Side-chain replacements in an antibody Fv against a macro domain-containing protein

The target is a macro domain-containing protein with the sequence: MKYKEEVKDLFSVSEDYYFAHCISADFGMGKGIVVEFNKRFDMKHILQRKYPEYAKHFMDCKISGDCILEGRVLNLITKERYFHKPTLAAMKAALQKMKEICERESIYKIAMPTIGAGLDRLKWEDVATQIKNVFEDTEIEILVCKLK

The starting Fv, with heavy (HC) and light (LC) chains each numbered sequentially, is: VH: EVQLQESGPSLVKPSQTLSLTCSVTGDSVTDEFWSWIRKFPGNKLEYMGYIDRDGDTIYHPSLKSRISITRDTSKNQYYLQLNSVTTEDTATYYCARIPLDYWGQGTSVTVSS VL: DIVLTQSPATLSVTPGDSVSLSCRASQSVGNELHWYQQKSHESPRLLIKYVDELQSGIPSRFSGSGSGTDFTLSINSVETEDFGMYFCQQADEGDQTFGGGTKLEIK

Co-folded model of the target and the binder:
């Protein structure tokens, strides 16, 4: 794998990048960078229409973490509700699902923000370690775009 | 156990700012999402908005121009300010933790000259 | 805006009766439909979350059902402590709305 962190606008990356970001199973997108994903891609509306019972399914089946690819966006599902905090175990499970999707769909370049920080209260160093561990045996390029 | 308690004036004059305090015990204002709800005469409930654990806010669109929700993490309190009140803002005001599983006792506010 | 319409506005019953309270949404709300009870001089209390999940500590005589736009709160064998207001709520993260309420009162 190739791993790089840069101070860069996430949405300025070349068109051969897929985006990754974290969301909740209820598709809450009212705060943080997910607002921009929703604005640019209409993501909340699309996910709600395609997966109208997803939050109930996630909860009833006790899914630890998941990933939904929609267009160029890999939506990492790390928690049930927008006001919850994920665990590192949920983050790892979501990243593993993302890896499976990328292998199946031949995705080799992923751009993401510092996922799991802020409202989610995960330490970036722990999340970055998980990303490197999950993708270490792949040819996938991971670009982490940090704000100034 | 989580407990919330509203405090503030029971009477406010039209055009003034309504200011309320929610005191929280058994939980931290930096660990959860905290909301304000009001109940009008006639039993209509209105959701007003919330403050998240980073201190950022989301307001109901109908109130966005007049409302401010803030916090003081050292006092473990969060606050409602509602500007330019009218008699139509007369209500019982509640603070509540999202997902509305814990509510304060409510405080009755009358807007009258 | 999603409008929640509760009916009837008032329901007069004798203790021991079984009742159903209706909540109709102006558009589909998925499973984001919750029910609250408010007795005189008390705060609202969460009864049912996600249409049909009973909140911890709530008696099993309460149940929820429905899908899409039509939802029901049922009380099997009403007890004297059940009289008061009942509200439905749709809980989208930034645009939450409540129904107008149903008053459950003694006949």
């Amino acid at each position: 794998m190739k791993y790089k962190e840069e101070v860069k606008d996430l949405f300025s990356v070349s068109e051969d990048y897929y985006f990754a970001h974290c969301i909740s199973a209820d598709f809450g997108m009212g705060k943080g960078i997910v607002v921009e994903f929703n604005k640019r891609f209409d993501m909340k509306h699309i996910l709600q229409r395609k997966y109208p019972e997803y939050a109930k399914h996630f909860m009833d089946c006790k899914i630890s973490g998941d990933c939904i690819l929609e267009g160029r966006v890999l939506n990492l599902i790390t928690k049930e509700r927008y006001f919850h905090k994920p665990t590192l175990a949920a983050m790892k499970a979501a990243l593993q699902k993302m890896k499976e999707i990328c292998e199946r769909e031949s995705i080799y370049k992923i751009a993401m923000p510092t996922i799991g920080a802020g409202l989610d209260r995960l330490k970036w160093e722990d999340v970055a370690t998980q990303i490197k561990n999950v993708f270490e045996d792949t040819e996938i390029e991971i670009l982490v775009c940090k704000l100034k | 156990e989580v407990q919330l308690q509203e405090s503030g004036p029971s009477l406010v004059k039209p055009s003034q700012t309504l200011s309320l305090t929610c005191s929280v015990t058994g939980d931290s204002v930096t660990d959860e999402f905290w909301s304000w709800i009001r109940k009008f005469p006639g039993n209509k409930l209105e959701y007003m908005g919330y403050i998240d654990r980073d201190g950022d806010t989301i307001y109901h669109p109908s109130l966005k121009s007049r409302i401010s929700i803030t916090r003081d993490t050292s006092k473990n309190q969060y606050y409602l300010q509602l500007n330019s009140v009218t008699t139509e803002d007369t209500a019982t005001y509640y603070c509540a933790r999202i997902p509305l599983d814990y509510w304060g006792q409510g405080t009755s506010v009358t807007v009258s000259s | 805006d999603i409008v929640l319409t509760q009916s009837p506005a008032t329901l007069s019953v004798t203790p021991g009766d079984s009742v159903s309270l209706s909540c109709r949404a102006s558009q589909s709300v998925g499973n984001e439909l919750h029910w609250y009870q408010q007795k005189s001089h008390e705060s609202p209390r969460l009864l049912i979350k996600y249409v049909d999940e009973l909140q911890s500590g709530i008696p099993s005589r309460f149940s929820g059902s429905g899908s899409g736009t039509d939802f029901t709160l049922s009380i099997n064998s009403v007890e004297t402590e059940d009289f008061g207001m009942y509200f439905c709520q749709q809980a989208d993260e930034g645009d939450q709305t409540f129904g107008g309420g149903t008053k459950l009162e003694i006949k």

All structures and outcomes here are computed predictions, unverified by experiment.

The first design carries LC D52E, in CDR-L2, where Asp52 only grazes target Lys56. Predicted affinity is essentially unchanged, and the starting Fv remains the working design. The longer Glu52 forms a salt bridge with Lys56, but that pairing brings no evident benefit.

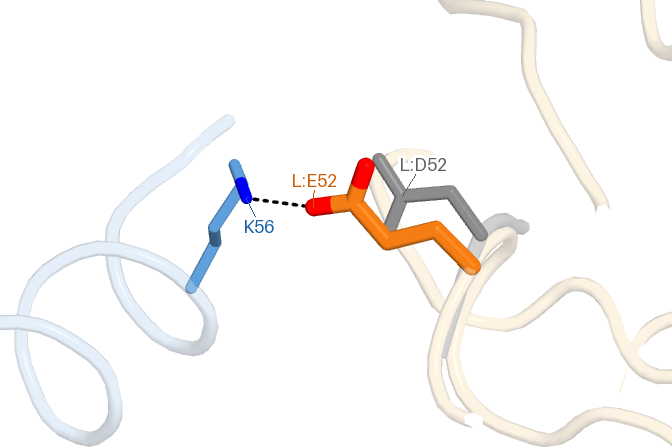
LC D52E beside target Lys56, with the old side chain in gray, the new one in orange and the target in blue. In every panel, a dashed line is a polar contact in that particular model; some don't hold up in repeat predictions, and the text doesn't count them.

The next design combines HC I58L with LC E32L. HC Ile58 rests against target Gly30 and Lys31, while LC Glu32 pairs with target Arg81 but also lies near the negative target Asp26. Predicted affinity is higher, and this becomes the working design. Leu58 keeps the Gly30 contact, HC Tyr50 picks up Lys31, and Leu32 packs against Arg81. Relief of the repulsion from Asp26 may outweigh the lost salt bridge, although neither replacement is tested alone.

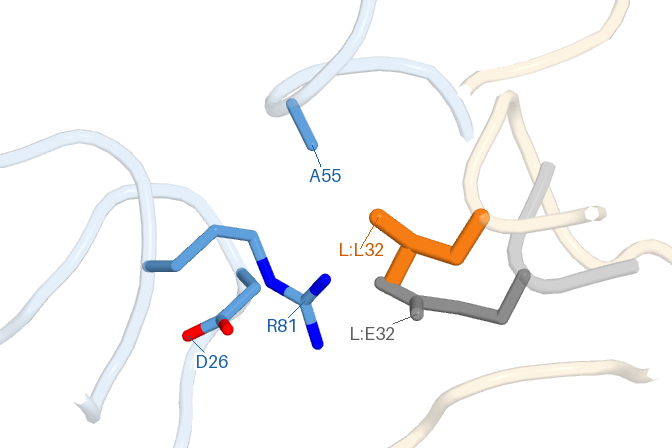
LC E32L with target Asp26, Ala55 and Arg81.

HC P99A alters a CDR-H3 proline that lies against target Phe83. The replacement gives higher predicted affinity and is carried forward. Ala99 still touches Phe83, and the neighboring HC Ile98 now reaches target Tyr82. Removing the proline ring may let the loop settle more closely on this aromatic pair.

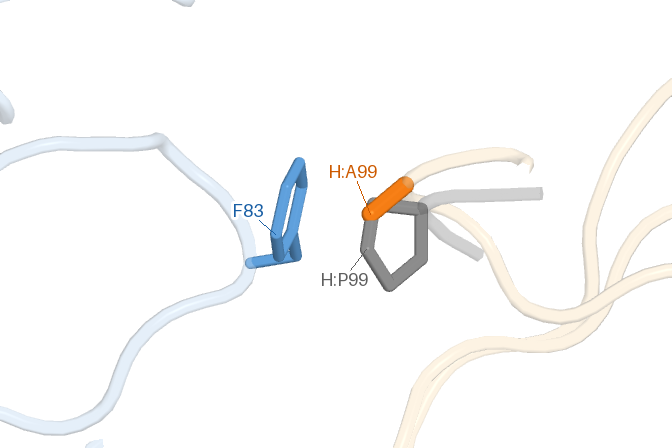
HC P99A next to target Phe83.

HC R53V replaces a CDR-H2 arginine that hydrogen-bonds to the backbone of target Phe83, His84 and Leu119 and packs against target Lys85, despite the nearby positive charges of target Lys79 and Arg121. Predicted affinity is much lower, and the working design stands. No reliable binding pose emerges. Valine is short and nonpolar, so it presumably cannot reach or satisfy those backbone groups.

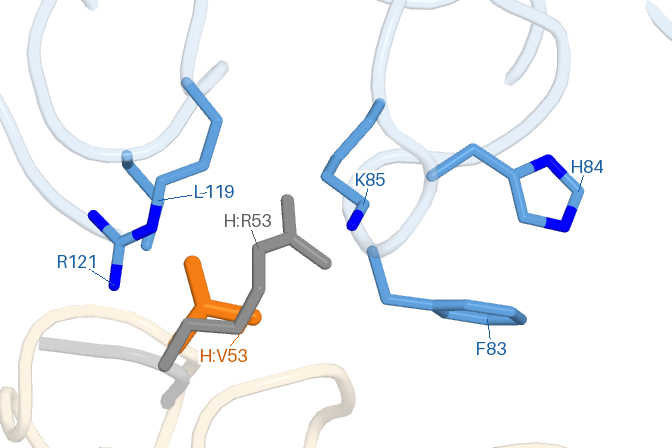
HC R53V, overlaid on the earlier pose, with target Phe83, His84, Lys85, Leu119 and Arg121.

In HC I98T/LC D92L, the original Ile98 packs on target Tyr82 and Phe83, and Asp92 makes a salt bridge to target Lys44 and a hydrogen bond to target Gln48. The pair is dropped, with far lower predicted affinity. The Fv cannot be placed with confidence. Threonine offers the aromatic rings less nonpolar surface and leucine cannot pair with lysine, so either could be responsible.

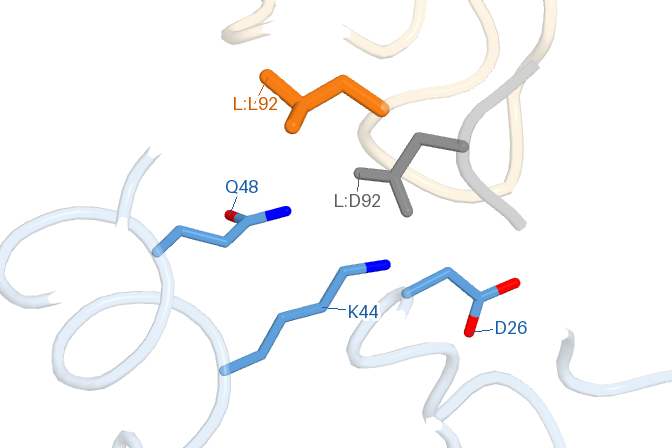
LC D92L on the earlier pose, near target Asp26, Lys44 and Gln48.

LC G30D adds a side chain in CDR-L1, where Gly30 makes only glancing contact with target Pro52. Much lower predicted affinity leaves the working design in place. The model finds no dependable pose, and the sparse original contact does not explain why. The loop may need glycine's flexibility, or the new charge may sit badly near target Glu53.

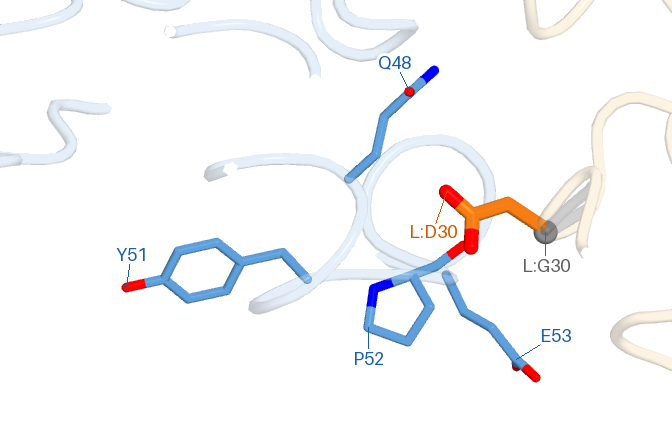
LC G30D on the earlier pose, with target Gln48, Tyr51, Pro52 and Glu53.

LC Y50S removes a CDR-L2 ring that lies against target Met59 and Arg81 and hydrogen-bonds to the latter. This design has far lower predicted affinity and is not kept. Its pose is uncertain. Serine retains a hydroxyl but probably lacks the reach and packing surface of tyrosine.

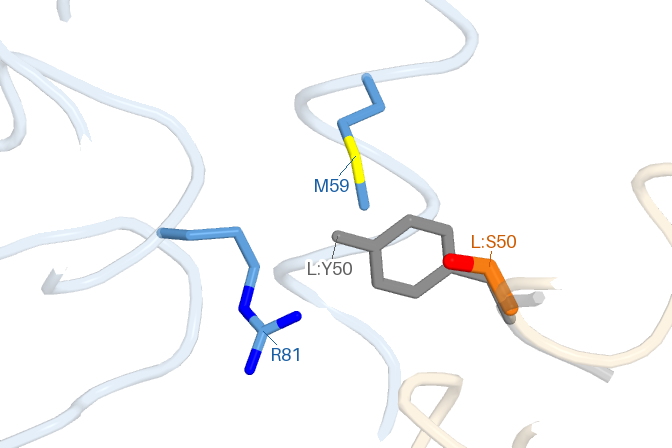
LC Y50S on the earlier pose, beside target Met59 and Arg81.

HC R53Y puts an aromatic ring in place of the arginine that bonds to the backbone of target Phe83, His84 and Leu119. Predicted affinity is much lower, so Arg53 stays. The pose shifts, with Tyr53 hydrogen-bonding to target Asp26, Phe27 and Gly28 and packing on target Tyr82. HC Phe33 and Asp52 lose target Leu119, and HC Leu58 loses target Lys31. The new contacts apparently do not make up for the original arrangement.

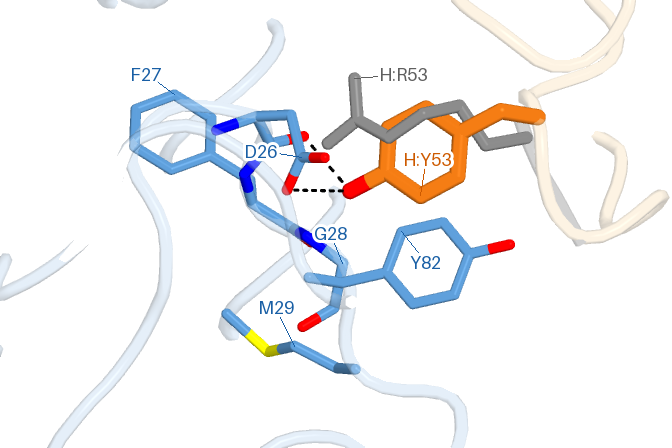
HC R53Y, with the old binder overlaid on the new pose, near target Asp26, Phe27, Gly28, Met29 and Tyr82.

HC F33Y/LC L32E changes Phe33, which nestles among target Tyr82, Phe83 and Leu119, and Leu32, which now contacts target Asp26. The result is far lower predicted affinity, and neither replacement is kept. No convincing complex is obtained. The added hydroxyl may crowd a nonpolar site, while glutamate likely restores the repulsion from Asp26; their effects cannot be separated.

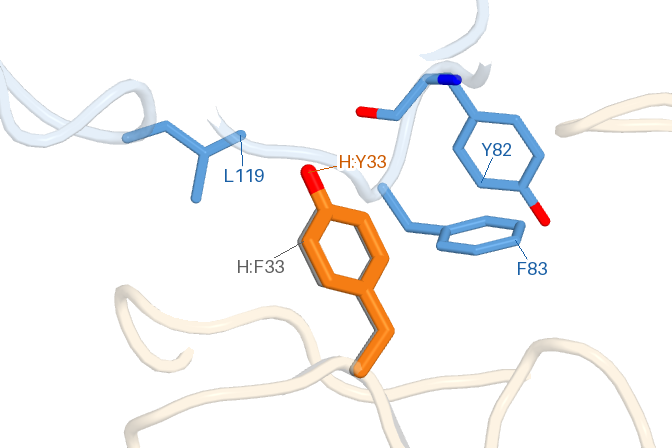
HC F33Y on the earlier pose, among target Tyr82, Phe83 and Leu119.

HC R53N/LC N31I replaces the backbone-binding arginine together with Asn31, which rests on target Lys56. Predicted affinity is lower, and the working design is retained. Asn53 still bonds to the backbone of target Leu119 but no longer to Phe83 or His84. Ile31 spreads across target Ala55, Lys56 and Met59, while LC Asp52 loses a salt bridge it had acquired with Lys56. The lost polar contacts may outweigh the added packing.

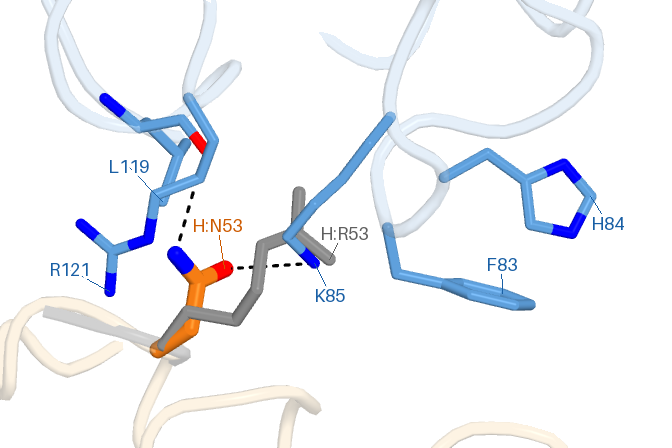
HC R53N with target Phe83, His84, Lys85, Leu119 and Arg121.

In HC I98L/LC A91W, Ile98 starts against target Tyr82 and Phe83, and Ala91 hydrogen-bonds through its backbone to target Arg81. With much lower predicted affinity, the design is set aside. Leu98 keeps both aromatic contacts, and Trp91 preserves the Arg81 bond, packs on both rings and hydrogen-bonds to Tyr82. However, LC Gln96 loses its hydrogen bond to Tyr82, as does LC Asp92 to target Gln48. The bulky indole may disturb CDR-L3, though the contacts hardly account for so large a change.

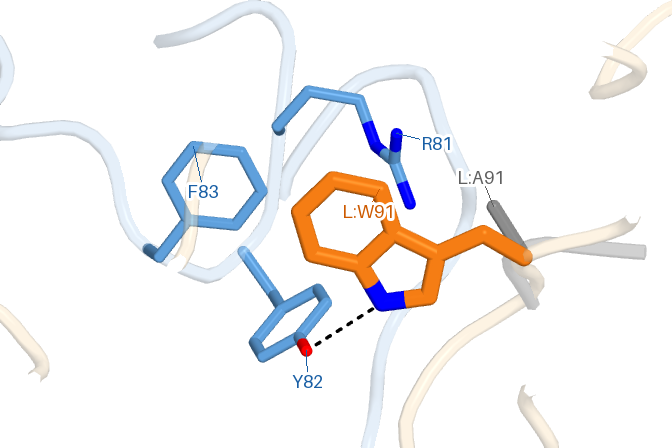
LC A91W with target Arg81, Tyr82 and Phe83.

LC H34W/V51A/A91P alters His34, which skims target Arg81, Val51, which has no lasting target contact, and Ala91, whose backbone bonds to Arg81. Predicted affinity is higher, and all three replacements enter the working design. Pro91 keeps the backbone bond and adds packing against Arg81, whereas Trp34 and Ala51 remain marginal to the interface. LC Tyr50 gives up its hydrogen bond to Arg81 and gains target Ala55 and Lys56, and LC Asn31 gains target Glu53. HC Arg53 releases target His84, and LC Leu32 eases off target Asp26. A better-seated light chain is plausible, but no single replacement can be credited.

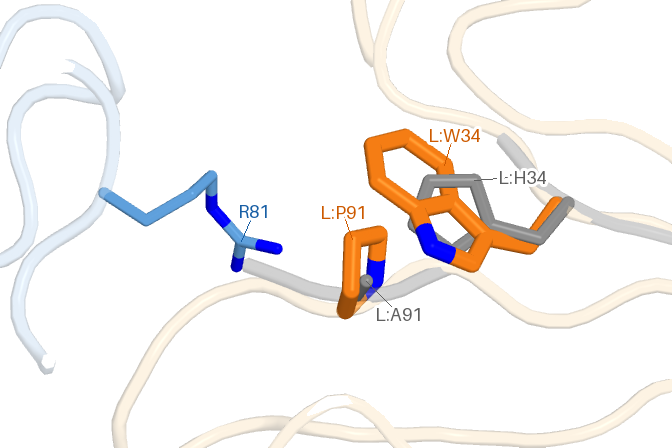
LC A91P and H34W near target Arg81.

HC R53N/LC P91K/D92N changes the arginine bonded to the backbone of target Phe83 and Leu119, the proline on target Arg81 and the aspartate paired with target Lys44. Predicted affinity is far lower, and the design is discarded. Its binding mode is unresolved. Besides shortening residue 53, it removes a salt bridge and probably puts a positive charge beside Arg81, any of which could contribute.

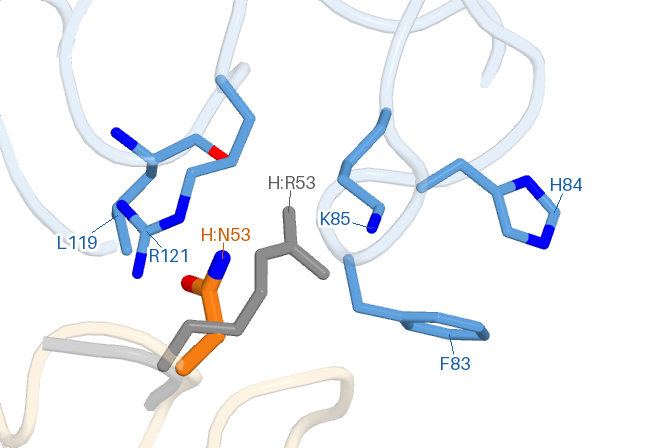
HC R53N on the earlier pose, with target Phe83, His84, Lys85, Leu119 and Arg121.

In LC Y50L/P91A, the outgoing Tyr50 covers target Ala55, Lys56, Met59 and Glu80 and hydrogen-bonds to Glu80, while Pro91 lies on target Arg81. The working design survives, as predicted affinity for the variant is much lower. No trustworthy pose is found. Earlier working designs tolerate Ala91, so loss of the tyrosine ring and hydroxyl is the likelier cause, consistent with Y50S.

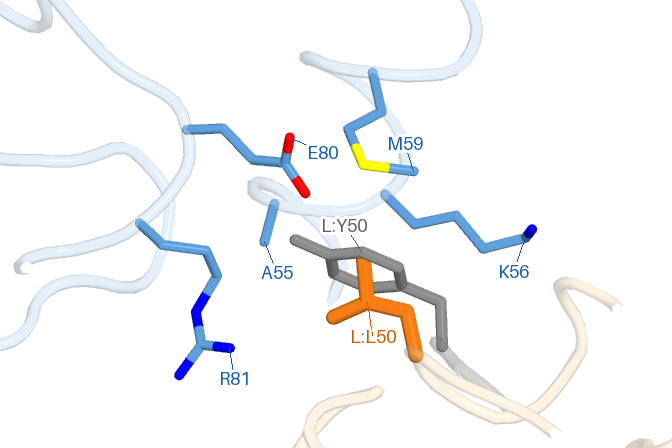
LC Y50L on the earlier pose, with target Ala55, Lys56, Met59, Glu80 and Arg81.

HC R53S/LC G30Y/L32I replaces the arginine that engages target Phe83, Lys85 and Leu119, the glycine bordering target Pro52 and the leucine that brushes target Asp26 and Ala55. Far lower predicted affinity keeps the working design unchanged. Ser53 retains only its main-chain hydrogen bond to target Arg121. Tyr30 packs on target Gln48 and Pro52, Ile32 grazes Ala55, and LC Pro91 loses its packing on target Arg81. Loss of the arginine is a likely cause, though replacing Gly30 may also contribute.

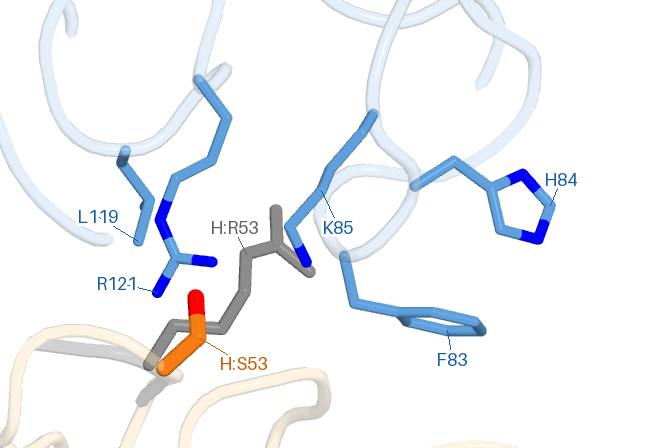
HC R53S with target Phe83, His84, Lys85, Leu119 and Arg121.

The best design carries HC I58L/P99A and LC E32L/H34W/V51A/A91P, and has much higher predicted affinity than the starting Fv, with a confidently modeled interface. Its sequence is: VH: EVQLQESGPSLVKPSQTLSLTCSVTGDSVTDEFWSWIRKFPGNKLEYMGYIDRDGDTLYHPSLKSRISITRDTSKNQYYLQLNSVTTEDTATYYCARIALDYWGQGTSVTVSS VL: DIVLTQSPATLSVTPGDSVSLSCRASQSVGNLLWWYQQKSHESPRLLIKYADELQSGIPSRFSGSGSGTDFTLSINSVETEDFGMYFCQQPDEGDQTFGGGTKLEIK

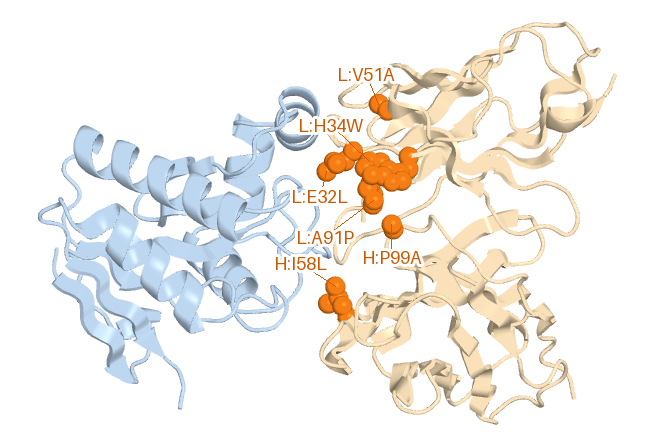
The final complex, with the target in pale blue, the binder in pale orange and the side chains that differ from the start as orange spheres.

Against this target, the predictions favor nonpolar packing around the loop residues Tyr82 and Phe83, supplied by HC Phe33, Tyr50, Ile98 and a small Ala99. They favor arginine at HC 53, whose long side chain donates hydrogen bonds to the backbone of target Phe83 and Leu119, and tyrosine at LC 50, spanning target Ala55, Lys56, Met59 and Glu80. Acidic HC Asp52, HC Asp54, LC Asp52 and LC Asp92 meet target Lys31, Arg121, Lys56 and Lys44, respectively. LC Glu93 bonds to the backbone of target Met29 and Gly30, and LC Pro91 fits against target Arg81.

The predictions argue most clearly against replacing HC Arg53 or LC Tyr50, or putting aspartate at LC 30. Less certainly, because these replacements occur only in combination, they disfavor a negative charge at LC 32 near target Asp26, a bulky or positive side chain at LC 91, and loss of the acid at LC 92.